# Designing a minibinder against dUTP diphosphatase

The target was dUTP diphosphatase from Candidatus Pacearchaeota archaeon.

Target sequence: MNINSKTVKFIKKHNNATIPSRAHSSDSGYDITASDMSVVFNEKTGYISYIAYDTGISIEPPGNMYFLLYPRSSVRKYDLSLCNSVGVIDTSYRGNVVACFTPTFPTKSTDDIIIYNIGDRIAQLIPQLLLDITFEETSDINKTERDDGGFGSSGS

Starting binder sequence: FDKSIFDKFADAMWANGYDGYKITVRLLVDEGLIVVTNKHPDLEEDDVYVFDAETNDFIEKVN

Co-folded model of the target and the binder:
């Protein structure tokens, strides 16, 4: 019956890890939950470099699937911006899924900023199909009605 | 948990004269441990210290 449904295997590496989940079947993202966290300080300045949230899970997608790691909309309520620590989770990646955030302003203390806690849904995974393409160099490409009119030949 | 533990353990490392590149304070909830890593670009190995998360007592230096 579910010919478009795919199975992604996962393991819990932490007792408090949770399965990725979505509230509605129409949601594109599967929420992931922090089971551990780390704060990384720049020793020379004392400023927080980033906060890493480890989900305690590892995933095994089918061979033509990978994941993008995106912030949740709730991130706007926090003093955090998602780092590119694991923004693309390749099909063959078997390490823990970790989301890293930088403070939105310089700070030396977690008490000065609003951060996610252990047990919070901190990010989401969006499944993608892996396309296998070949680039072919050419001296000319077809013309279209739009052509270069977006940010076109005017230098914009 | 008390979010100030991250700052307190980082401050303790600086107070003991560490001059590394990055100090990482990690809370391991399942183990009940705090693990402090001092990374330095000139060191071959990171310094790794383990503390009890409830009592904050030093347990061991791993590496």
């Amino acid at each position: 019956m579910n010919i478009n449904s795919k199975t992604v295997k996962f393991i819990k590496k932490h007792n408090n890890a949770t399965i990725p989940s979505r509230a509605h079947s129409s949601d594109s993202g599967y929420d992931i939950t922090a089971s551990d966290m780390s704060v990384v300080f720049n020793e020379k300045t004392g400023y927080i470099s980033y906060i890493a949230y480890d989900t305690g899970i590892s995933i095994e997608p089918p061979g033509n699937m990978y994941f993008l790691l995106y912030p949740r909309s709730s991130v706007r309520k926090y003093d955090l911006s998602l780092c590119n620590s694991v923004g693309v989770i390749d099909t063959s990646y078997r390490g823990n899924v970790v989301a890293c955030f930088t403070p939105t302003f310089p700070t030396k203390s977690t008490d000065d900023i609003i951060i996610y806690n252990i047990g919070d849904r901190i990010a989401q995974l969006i499944p993608q199909l892996l396309l296998d393409i070949t680039f072919e160099e050419t001296s000319d490409i077809n013309k279209t009605e739009r052509d270069d009119g977006g940010f076109g030949s005017s230098g914009s | 948990f008390d979010k100030s533990i991250f700052d307190k353990f980082a401050d303790a490392m600086w107070a003991n004269g560490y001059d590394g590149y990055k100090i990482t304070v990690r809370l391991l909830v399942d183990e009940g441990l705090i693990v402090v890593t001092n990374k330095h670009p000139d060191l071959e190995e990171d310094d790794v210290y383990v503390f009890d998360a409830e009592t904050n007592d030093f347990i061991e230096k791993v590496n």

All structures and binding outcomes here were computed, not measured.

## The first helix and the end of the first strand

The first design made the replacement F6M in the binder's first helix, where F6 rested against target M37, V39 and F41. The predicted call was reduced binding, so the starting sequence remained the working design. No reliable pose emerged. Flexible methionine probably filled this hydrophobic patch less well than a flat ring.

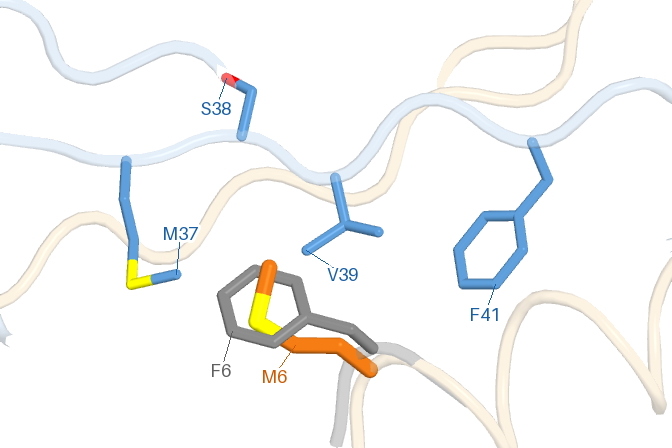
F6M beside target M37, V39 and F41, with the old side chain gray, the new one orange and target residues blue. Throughout, dashed lines are the polar contacts of just the one model drawn; the text goes by what most predictions agree on, which may be fewer bonds.

F6W+I23V changed the same ring along with first-strand I23, which paired backbones with target F41 and touched E43. Per the model, binding moved sharply downward from the working design, and the pose was uncertain. Tryptophan may have been too bulky, or valine too small.

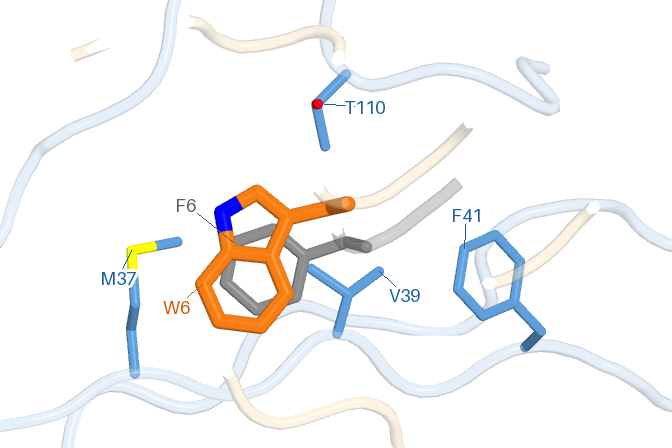
F6W near target M37, V39, F41 and T110.

L28K altered a first-strand residue that only grazed target D36. Owing to this replacement, the modelled complex strengthened, and L28K entered the working design. Lysine also just brushed D36, so contacts did not explain the gain, though a positive charge may suit that acidic neighbourhood.

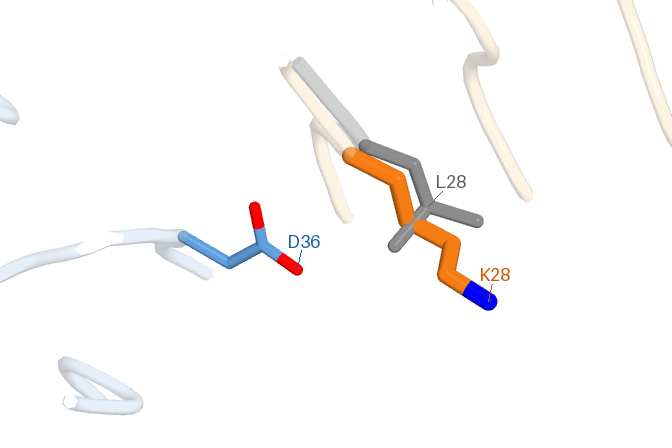
L28K near target D36.

F6I+K28Y replaced the ring on target M37, V39 and F41 and the new lysine near D36. What it produced was much weaker predicted binding, with no trustworthy pose. Branched isoleucine may have fitted the patch poorly, but the pair also gave up the favourable lysine.

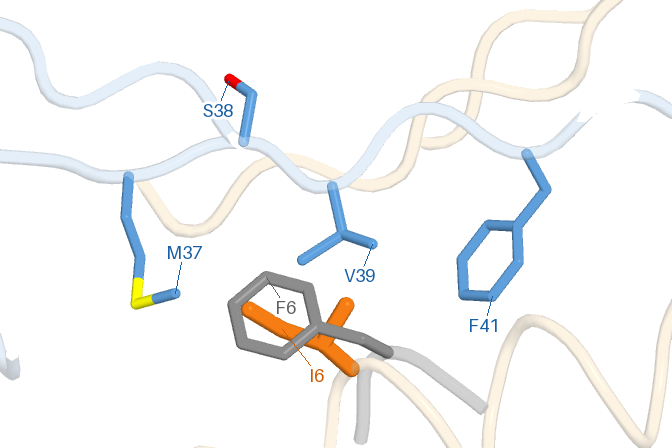
F6I beside target M37, V39 and F41.

## Around the paired strands

In W14F+K22E, the binder's helical W14 had lain against target F41, E43 and G46 and hydrogen-bonded to the E43 backbone, while first-strand K22 had touched target V40. The computed outcome was a gain over the working design, and both were kept. F14 retained E43 and G46 without the hydrogen bond, and E22 still touched V40. The tryptophan's bond thus seemed dispensable, but the source of the gain was unclear.

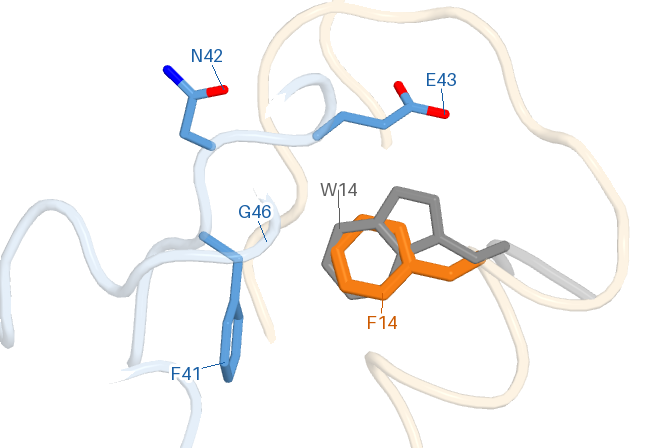
W14F near target F41, E43 and G46.

V25W+N38H changed binder V25, whose backbone paired with target V39, and binder N38, a second-strand residue at the fringe of target E43. This variant was predicted to bind far less avidly than the working design and could not be placed with confidence. A bulky ring in the middle of the strand may have disturbed the pairing, although histidine could have contributed.

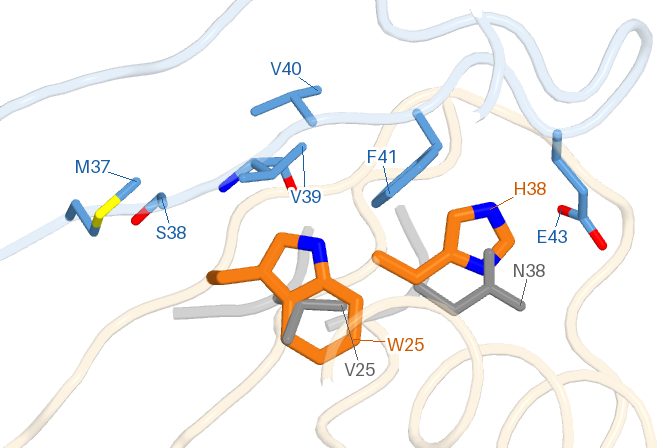
V25W+N38H, laid onto the earlier design's pose, near target V39, F41 and E43.

D19W+V25A altered that same valine and loop residue D19, whose backbone hydrogen-bonded to target E43. The prediction was greatly reduced binding, again without a dependable pose. Alanine favours strands less than valine does and could have left a cavity, but the loop tryptophan was also a suspect.

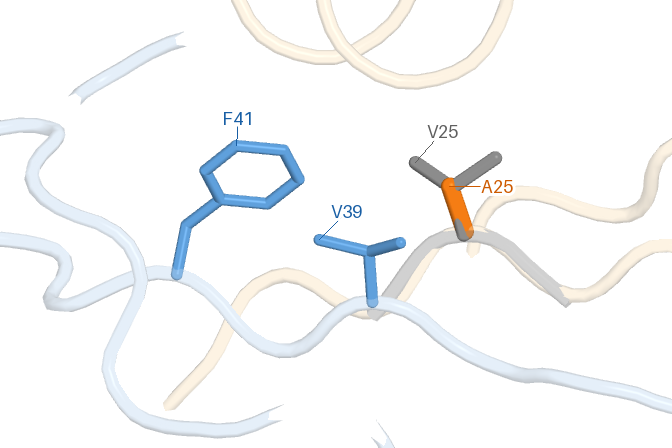
V25A beside target V39 and F41.

V25K+D30A combined another change opposite target V39 with one at loop residue D30, which touched target H14, N15 and N16 and hydrogen-bonded to the backbones of both asparagines. Modelled binding fell steeply relative to the working design, leaving the pose unresolved. Alanine cannot make side-chain hydrogen bonds, and lysine may have fitted badly in valine's place. Every replacement of V25 had a partner, so its importance remained an inference.

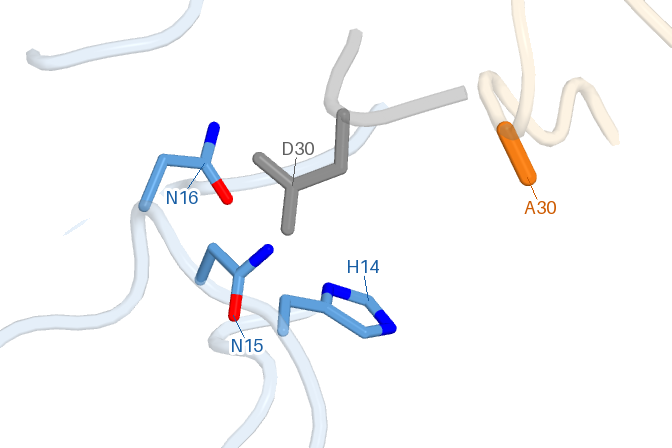
D30A, laid onto the earlier design's pose, near target H14, N15 and N16.

## The helix face and the start of the first strand

D7S+I23L came next. The binder's helical D7 had hydrogen-bonded to target S109 and T110 while sitting near negatively charged D111, and I23 had paired with target F41. With these replacements the complex was predicted to strengthen, and both joined the working design.

S7 kept bonds to S109 and the T110 backbone, L23 kept the pairing, and binder K3 gained contacts with target T110 and the I113 backbone. Relief of repulsion from D111 was a plausible cause, though serine was never tested alone.

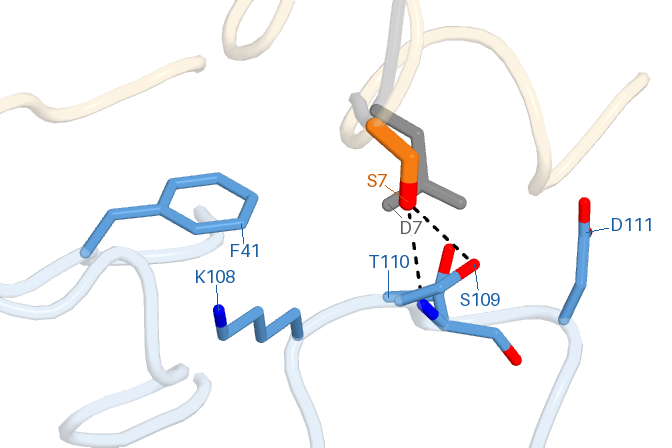
D7S near target S109, T110 and D111.

Y21F+E22D changed loop residue Y21, which bonded through its backbone to target E43, and E22, which lay on target V40. The model produced weaker binding than for the working design. F21 kept only the backbone-to-backbone link, and D22 merely skimmed target F41, N42 and E43. Aspartate was perhaps too short to cover V40.

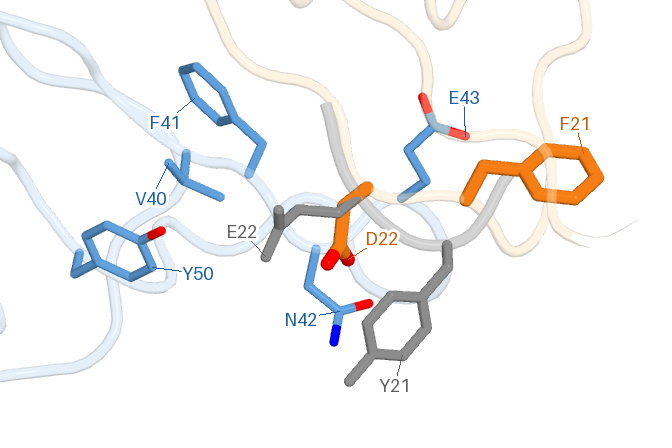
Y21F+E22D near target V40, F41, N42 and E43.

In F6L+L27I, binder F6 had been touching target M37, V39 and T110, while first-strand L27 had paired with M37 and touched I118. The predicted outcome against the working design was a loss. I27 kept its contacts and added packing on M37, but L6 no longer reached T110, and binder K3 lost some of its hold there. This fitted a preference for phenylalanine at position 6, without clearing I27.

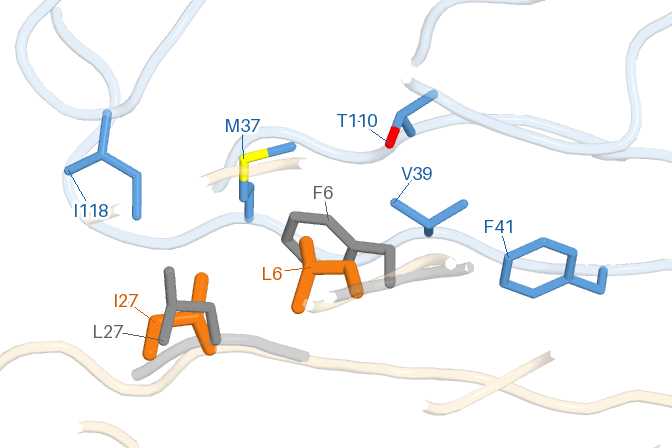
F6L+L27I beside target M37, V39, T110 and I118.

E22H replaced only the glutamate resting on target V40. The variant was expected to bind less avidly than the working design. Histidine stayed on V40 and added a hydrogen bond to target S49, while binder K3 traded contacts at target T110 and I113 for a bond to N117. A ring may suit this site less than a long, flexible chain.

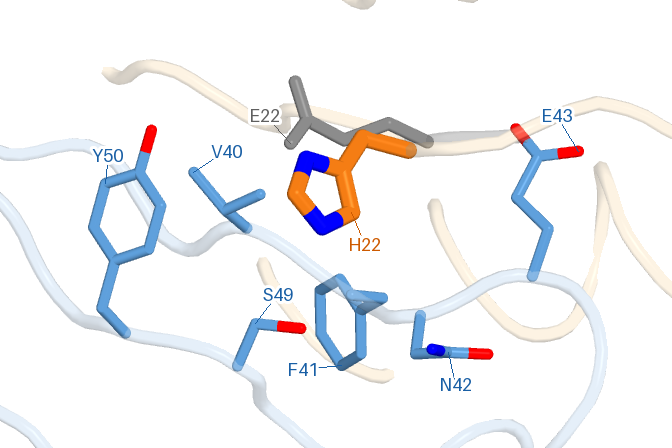
E22H near target V40, E43 and S49.

E22M+V29L changed that glutamate again, along with loop residue V29, which touched target I118 and bonded through its backbone to D36. The computed call was essentially unchanged binding, and the working design stood. M22 covered V40, and L29 kept I118 but lost the D36 bond. Binder K3 shifted as it had with E22H, suggesting that this shift alone did not explain the earlier loss.

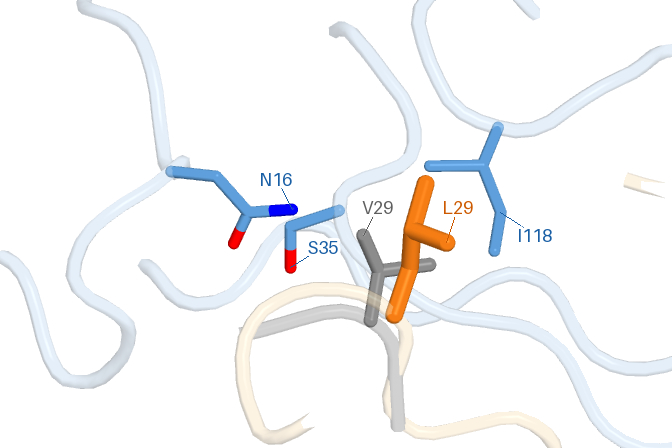
V29L near target N16, S35 and I118.

## The acidic patch and the binder's N-terminus

R26K+N38L altered first-strand R26, which formed salt bridges with target D36 and D54 and lay on target S38, and binder N38, which hardly reached target E43. Per the model, binding moved strongly upward, and both replacements passed into the working design.

K26 kept only the S38 contact, and L38 had no steady target partner. Binder L23 gained packing on target F41, but binder F14, G20 and Y21 lost contacts with E43, and E22 came near its like charge. These changes did not account for so large a gain. Leucine might have stabilised the binder's own fold, but neither replacement was isolated.

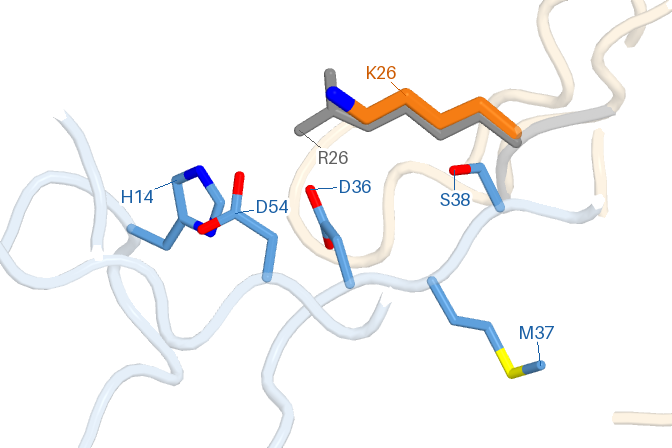
R26K near target D36, S38 and D54.

In F1V+K3R, the binder's terminal F1 had covered target M37 and I118, while helical K3 had touched I115 and bonded through its backbone to T110. Owing to this pair, the modelled complex weakened greatly. R3 kept those contacts and added a bond to target N117, whereas V1 made no lasting contact and binder D30 slipped off target H14. Losing the ring's hydrophobic cover was the likelier cause.

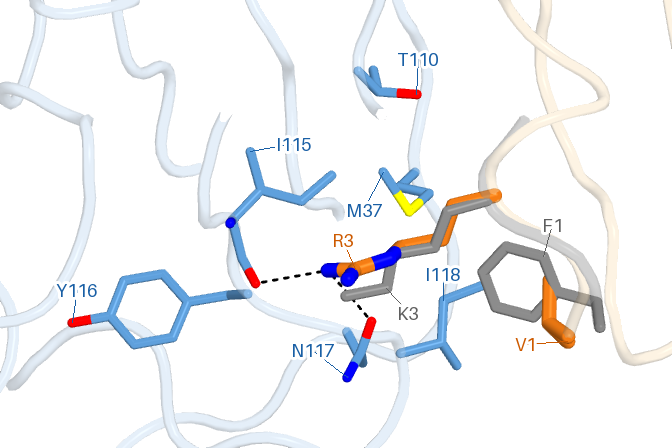
F1V+K3R near target M37, I115, N117 and I118.

K3N+K26L replaced the binder lysines touching target I115 and S38, respectively. It produced about the same predicted binding as the working design and was not adopted. N3 preserved the I115 and T110 contacts and bonded to N117, while L26 still lay on S38. Neither position appeared to need a positive charge.

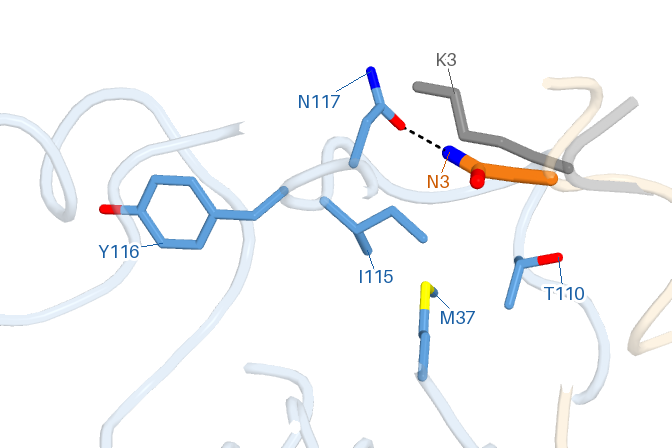
K3N near target T110, I115 and N117.

## What the target favoured

The best design carried D7S+W14F+K22E+I23L+R26K+L28K+N38L. It was predicted to bind far better than the start, with a confidently modelled interface.

Final binder sequence: FDKSIFSKFADAMFANGYDGYELTVKLKVDEGLIVVTLKHPDLEEDDVYVFDAETNDFIEKVN

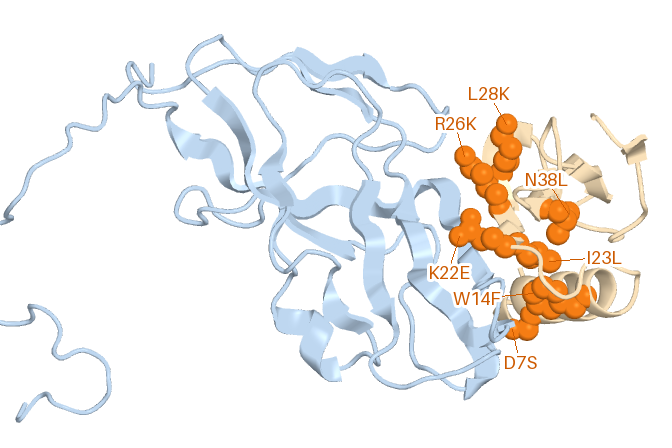
The final complex, with the target pale blue, the binder pale orange and side chains that differ from the start as orange spheres.

The predictions favoured a binder strand whose L23, V25 and L27 paired backbones with target F41, V39 and M37. Around it, they favoured hydrophobic cover: phenylalanine at binder positions 1 and 6 over target M37, I118 and V39, and A10 and F14 over target F41. At the polar margins, they favoured small, neutral S7 near target S109 and D111, a long flexible residue at 22 over target V40, K28 near target D36, and D30 against the backbone of target N15 and N16.

Binder positions 3 and 26 appeared more tolerant, and the salt bridges to target D36 and D54 were dispensable. The predictions argued against replacing F6, shrinking F1, changing V25, or putting histidine or aspartate at 22, although only F6M and E22H tested those warnings singly.